Designing a minibinder against an Arthrobacter polymerase nucleotidyl transferase domain-containing protein

Target sequence: MRLVKKLANINRIESVAVFASVARGEERADSDVDLLVRPNPEASLFDLAQFAEDMEELLGHPVDVVSRRGLDSVRDRNILSEALEL

Starting binder sequence: MRRSERAFPIRERDGRWRRARVVFDADGEVVRVRLEAPSDDIAAAPPLDPLEARPAEESAEGLAALVASRRAKAERFPDLYEVDPAGIAFLRRR

Backbone model:
């Protein structure tokens, strides 16, 4: 947990949560890990790509990084409600 | 709310290429990043094709900026990152 927050900070990400199958405990052995992130305003695609690589190496599973900027609070409320902040 | 998706070549530890799939919103902000699995298809692909490059992120200058950004992180955090012979930083295994 502490390493995840440090890697997020290094890559200009303010918070990280898991959602979807991992948040529900329903993941399969080869499922991606779905991460919901809140990048700070200065984060670039390079920061998010580096974070995805870091998380894949750390977790041993492919990761799918989704920014809160891409979610609508009404349409995507299920994702936001199930997300478990790390 | 029209989104677009592009794939960017990125370097892997073993010197092969993989693709980062990036989704942008209508304002051009990154909203999703997913790394494609390494595959023999990517290993057979040429390095970045200049004709397929975009002005900033996909150009030779954009790739140089990517490499520089990753090296800067490795220099600040040498206990977390290692740098391969091509100068690309990766999270240390273990």

All structures and binding effects described here are computed predictions, not experimental findings.

1. Binding to the target is examined for the binder variant R6K/L66F/S69N/A86R, and the prediction is a gain over the starting design. In the binder's helix, L66 reaches only target F46, whereas the larger F66 ring also covers target A49 and Q50. Binder N69 begins to graze the same target helix, and positions 6 and 86 make no lasting contact. Fuller packing at 66 is a plausible cause, though it is not tested alone. This design becomes the incumbent, on which further changes are made.

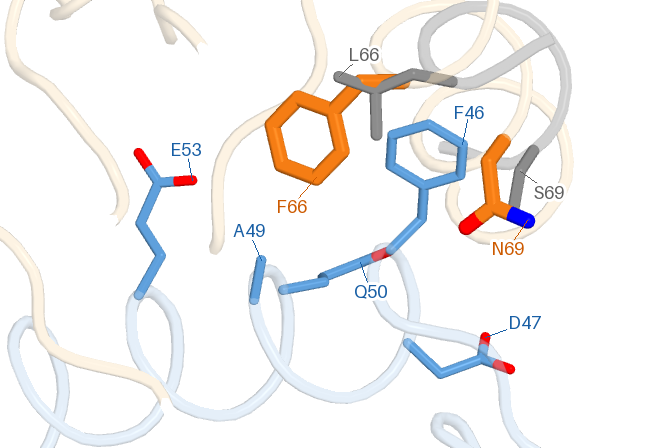
L66F and S69N beside target F46, D47, A49, Q50 and E53, with old side chains in gray, new ones in orange and target residues in blue. In every panel, a dashed line is a polar contact in that particular model; the text counts only contacts that most of the models share.

2. Basically, R18W/E29Q/K73W pushes predicted binding downward. Each change removes a salt bridge. Binder W18 lets go of target E56, and Q29 holds target R69 by a hydrogen bond alone. In the helix, W73 still rests against target I10 but lacks the lysine's bridge to target D47 and its hydrogen bonds to target N11 and Q50. New bridges from binder R11 and R13 to target E53 apparently do not compensate.

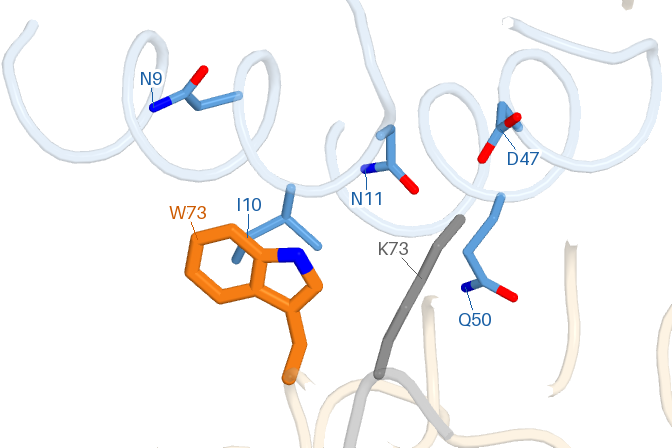
K73W with target N9, I10, N11, D47 and Q50.

3. The F24I/R70P/F77I variant's affinity is estimated to be far lower than the incumbent's. In the incumbent, F24 covers target L45, F77 covers target I10, and R70 pairs with target E53. The variant cannot be placed reliably, so its contacts are unknown. Proline may disrupt the binder's helix, and the isoleucines may fill less space than the rings they replace.

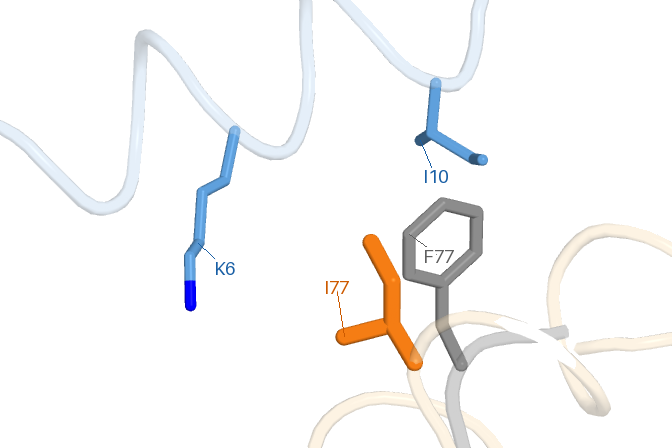
F77I with target K6 and I10.

4. For R18E/R32M/F66L/R94Q, the computed result is a loss of binding relative to the incumbent. Two arginines on the binder's strands give up their salt bridges, R18 to target E56 and R32 to target D64. Binder M32 leans on target V66 instead, L66 retreats to target F46 alone, and Q94 adds target L3. The new packing seems a poor trade for the charge pairs and the ring.

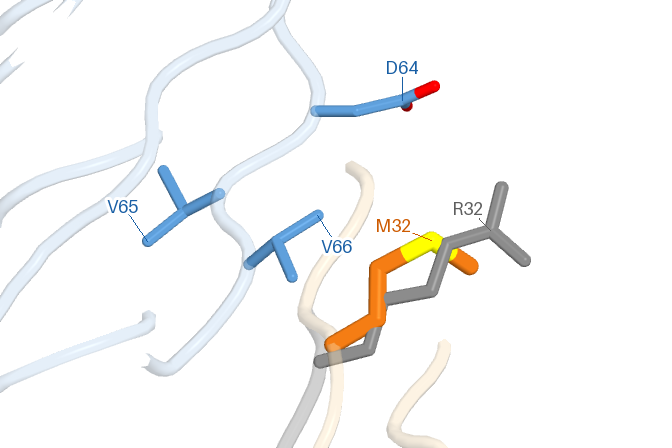
R32M with target D64, V65 and V66.

5. V31D/F66L/L91F/R93E pushes modelled binding sharply downward. On the binder's third strand, D31 keeps the backbone hydrogen bond to target S67 but loses valine's contact with target G70. Binder L66 again covers less, and E93 replaces a salt bridge to target E57 with a charge that cannot pair there. Although binder F91 reaches additionally to target L3 and L58, these losses appear to dominate.

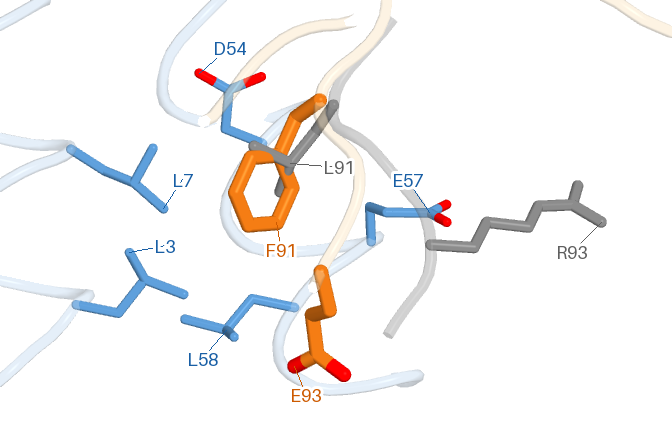
L91F and R93E with target L3, L7, D54, E57 and L58.

6. The affinity of F24W/F66E/L91F/R93F is estimated to be lower than the incumbent's. Binder W24 only brushes target L45, and E66 gives up target A49 and Q50 while bringing a negative charge close to target D47. Binder F91 and F93 both reach target L58, but the bridge to target E57 is gone. Charge repulsion and lost contacts probably outweigh the added hydrophobic contact.

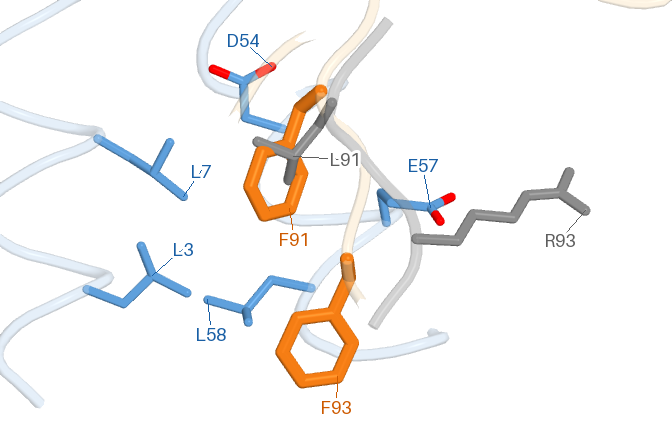
L91F and R93F with target L3, L7, D54, E57 and L58.

7. Binding is examined for R18N/E29D/V30S/K73L, and the prediction is a large loss against the incumbent. No dependable complex emerges, so only the old contacts offer clues. The changes remove the binder's positive partners for target E56 and D47, shorten the acid that pairs with target R69, and put a small polar serine where V30 covers target L45 and L48. Any of these could contribute.

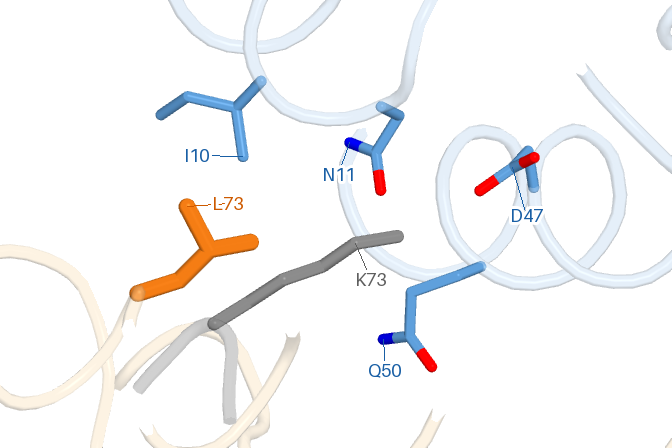
K73L with target I10, N11, D47 and Q50.

8. Basically, F8H/E12A/Y81R/L91Y drives predicted binding far downward. In the incumbent, Y81 lies against target I10 and hydrogen-bonds to target D54, while L91 fits among target L7, D54 and E57. Neither replacement holds a steady contact, and binder H8 loses target A49. The binder shifts, and its unchanged R70 and K73 lose polar contacts. This suggests that positions 81 and 91 help seat the whole binder.

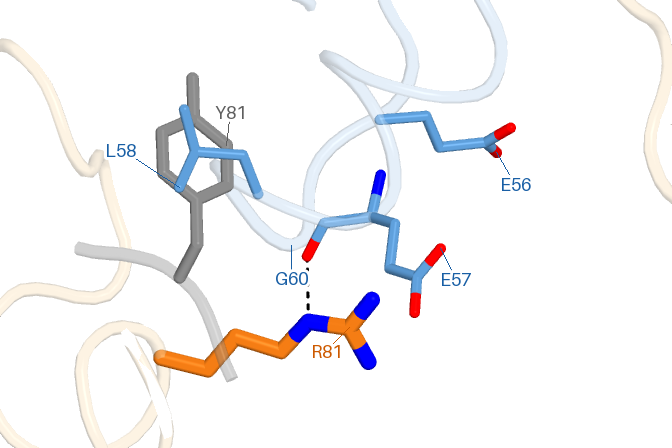
Y81R with target E56, E57, L58 and G60, the old binder overlaid on the new pose.

9. The E36D/I42E/P46A/D49E variant's affinity is estimated to be higher than the incumbent's. All four positions lie in binder loops and make no lasting target contact before or after. Elsewhere, binder V22 gains target L45, while binder F8 loses target A49 and binder E29 loses its bridge to target R69. The contacts do not explain the gain. All four changes pass into the new incumbent.

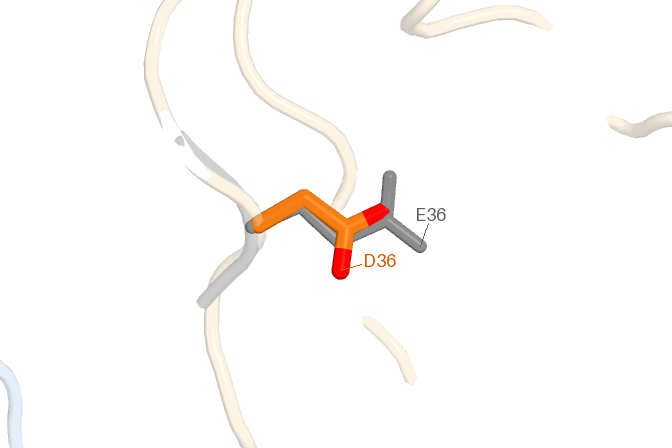
E36D, with no target residue near enough to draw.

10. For R3L/R18H/V31Q/A65E, the modelled result is a large loss of binding. Binder L3 cannot supply the arginine's hydrogen bond to the backbone of target G70, and H18 only skims target E56, where R18 forms a salt bridge. Binder Q31 adds a hydrogen bond to the backbone of target S67 but leaves target G70, and E65 stays against target F46. Releasing target G70 and E56 may account for the result.

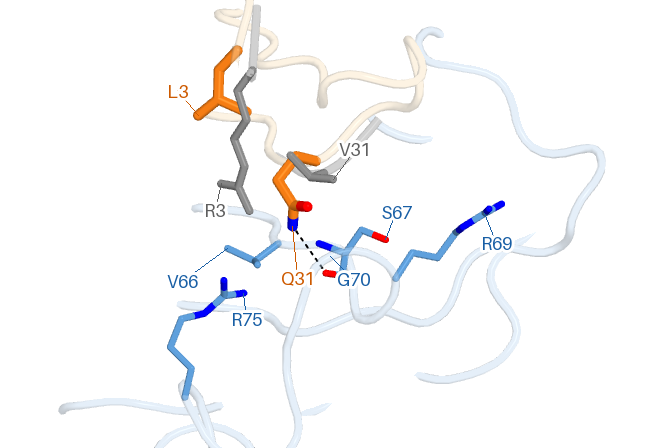
V31Q and R3L with target V66, S67, R69, G70 and R75.

11. E12T/L35V/F66L/Y81F pushes expected binding steeply downward. Binder T12 removes an acid from beside target E53, which should be helpful. However, the shorter V35 makes only glancing contacts where L35 rests on target A52 and E53, and binder L66 has no steady partner. Binder F81 keeps target I10 but lacks the hydroxyl that bonds to target Q50 and D54. Several conservative changes can apparently add up to a large cost.

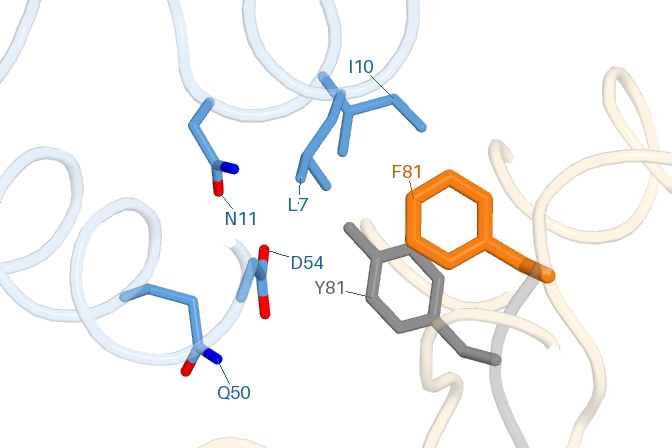
Y81F with target L7, I10, N11, Q50 and D54.

12. The affinity of I10K/F66H/R93H/R94L is estimated to be far below the incumbent's. Binder K10 gains a salt bridge to target E53, but H93 loses the one to target E57. The smaller, more polar H66 keeps target F46 without reaching target A49 or Q50, and binder position 94 stays marginal. The histidines are the likeliest causes, though neither is isolated.

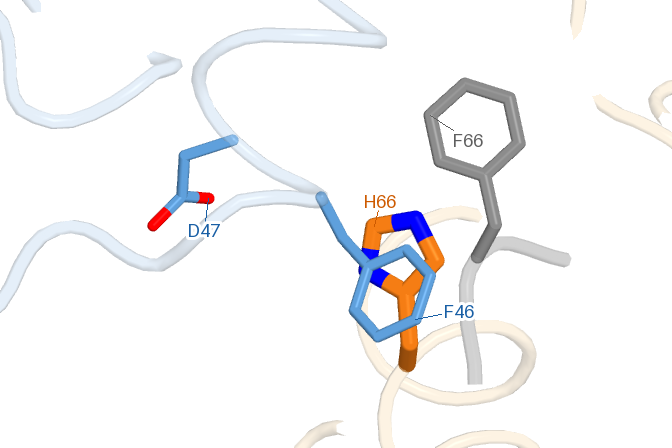
F66H with target F46 and D47, the old binder overlaid on the new pose.

13. Binding is examined for L35R/R70H/K73D/L91F, and the prediction is a large loss relative to the incumbent. Binder R35 keeps the leucine's packing and adds a bridge to target E56. Yet the binder moves, and its H70, D73 and F91 all lack steady contact. The binder's helix has lost the positive charges that meet target E53 and D47, which plausibly unseats it.

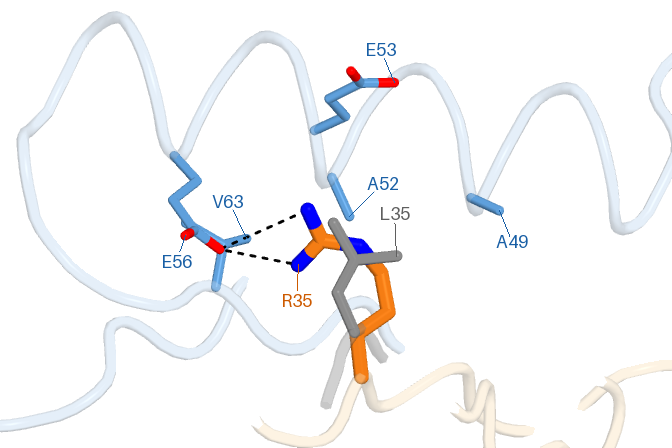
L35R with target A49, A52, E53, E56 and V63.

14. Basically, S4T/A53G/S59F pushes predicted binding upward. These binder positions, in the first strand, a loop and the helix respectively, have no steady target contact in either design. Binder F8 regains target A49, while K73 loses its hydrogen bond to target Q50. These small shifts offer no clear explanation, and the effect may act through the binder's own fold. This design becomes the incumbent.

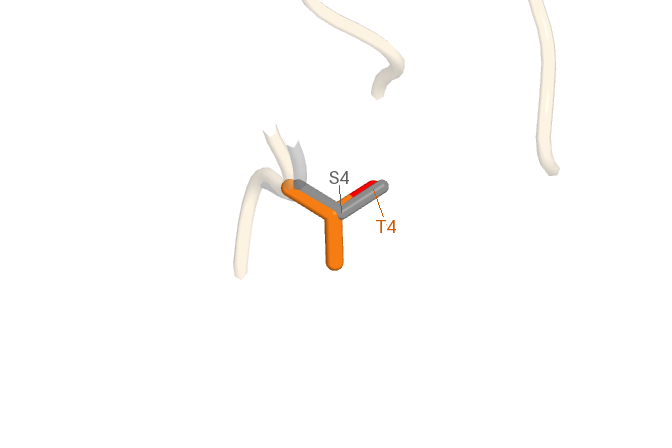
S4T, with no target residue within drawing distance.

15. The V31L/L35K/R94W variant's affinity is estimated to be much lower than the incumbent's. Binder L31 preserves the valine's contacts, although R3 loses its bond to target G70, and W94 touches target L3 in place of L58. Binder K35 forms salt bridges to target E53 and E56 but leaves target A52. Nonpolar packing may matter more at 35 than charge pairing, although the bulkier residues at 31 and 94 could share the blame.

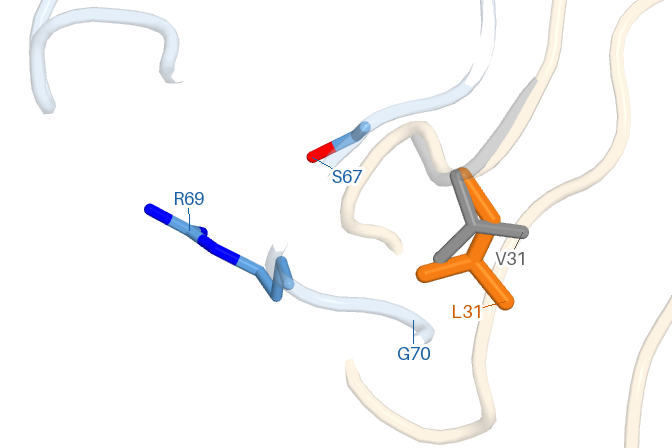
V31L with target S67, R69 and G70.

16. For I10A/V33T/N69D/L80F, the computed result is a large loss of binding. Binder T33 keeps the valine's contacts but sets a hydroxyl against nonpolar target L48 and A49. Binder D69 loses the asparagine's hydrogen bonds to target Q50 and the backbone of target F46. Binder A10 remains peripheral and F80 touches more of the target, while F8 and V22 lose packing. Burying a polar group and removing a hydrogen-bond donor are both plausible costs.

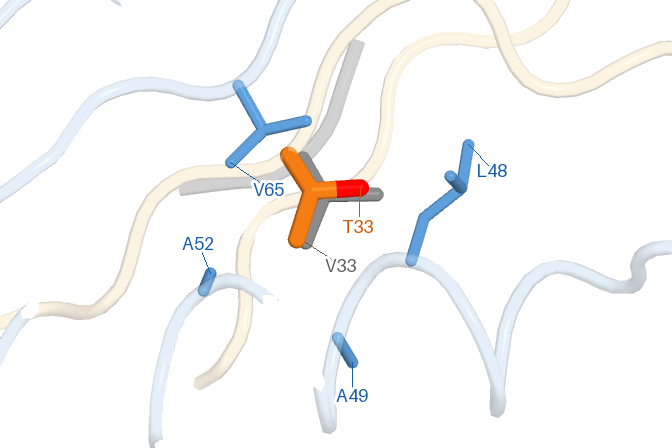
V33T with target L48, A49, A52 and V65.

17. V30M/V33Y/L80V/R93Y sends modelled binding far downward. Binder M30 and V80 retain their predecessors' contacts. Binder Y33 keeps the backbone bond to target V65 but trades target L48 for A52, and binder F8 comes away from target L45, F46 and A49. The tyrosine may be too large for this spot. Binder Y93 also reduces the salt bridge with target E57 to simple packing.

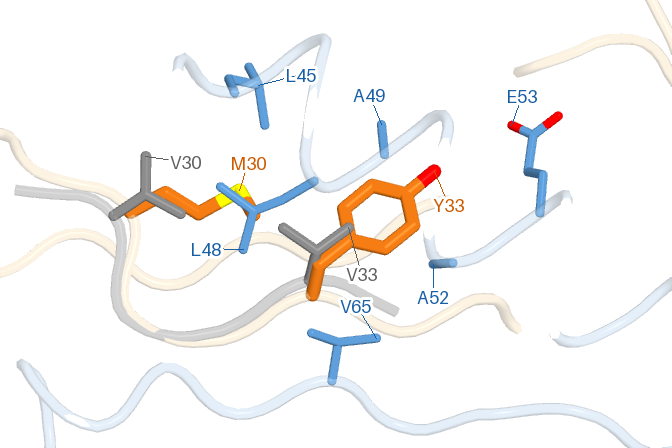
V33Y and V30M with target L45, L48, A49, A52, E53 and V65.

18. The affinity of V31D/A65R/R70V/K73Y is estimated to be far lower than the incumbent's. The variant has no trustworthy placement, so any explanation rests on the old contacts. The binder's helix again loses its partners for target E53 and D47, a long arginine replaces the alanine against target F46, and an acid replaces the valine against target G70.

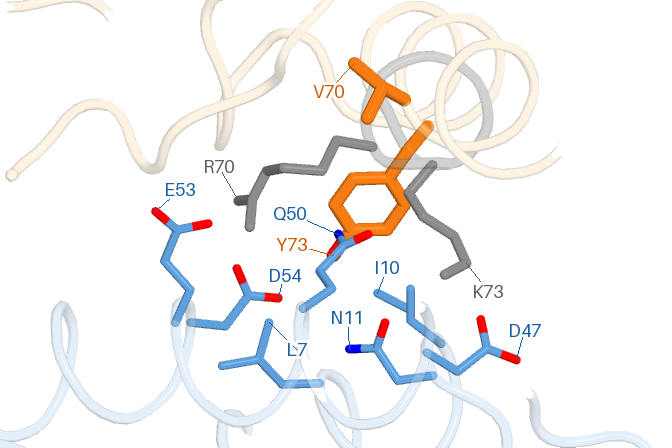
K73Y and R70V with target L7, I10, N11, D47, Q50, E53 and D54, the variant overlaid on the earlier design's pose.

Design 14 is the best overall and is predicted to bind far better than the start. It carries R6K/L66F/S69N/A86R, E36D/I42E/P46A/D49E and S4T/A53G/S59F.

Final binder sequence: MRRTEKAFPIRERDGRWRRARVVFDADGEVVRVRLDAPSDDEAAAAPLEPLEGRPAEEFAEGLAAFVANRRAKAERFPDLYEVDPRGIAFLRRR

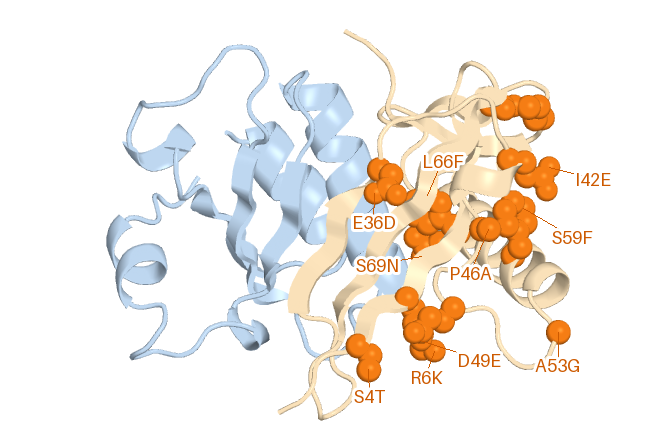
The whole final complex, with the target in pale blue, the binder in pale orange and side chains that differ from the start as orange spheres.

Because the changes always come in groups, the target's preferences at single positions are inferences. The predictions favor a binder strand whose V31 and V33 pair through the backbone with target S67 and V65. Around it, nonpolar binder residues F8, V22, F24, V30, V33 and L35 cover the target helix face formed by L45, F46, L48, A49 and A52. On the binder's helix, the favored set is a small A65, an aromatic F66 and a hydrogen-bonding N69 around target F46 and Q50. Binder Y81 offers both a ring for target I10 and a hydroxyl for target D54, and L91 fits against target L7.

The predictions also favor long, positive side chains opposite the target's acids: binder R18 for target E56, R32 for target D64, R70 for target E53, K73 for target D47 and R93 for target E57. They disfavor designs that neutralize or reverse these charges, put polar or oversized residues into the nonpolar center, or give up the phenylalanine at 66, even when new contacts appear elsewhere. Positions away from the interface are also worth varying, since two of the predicted gains come from changes with no steady target contact.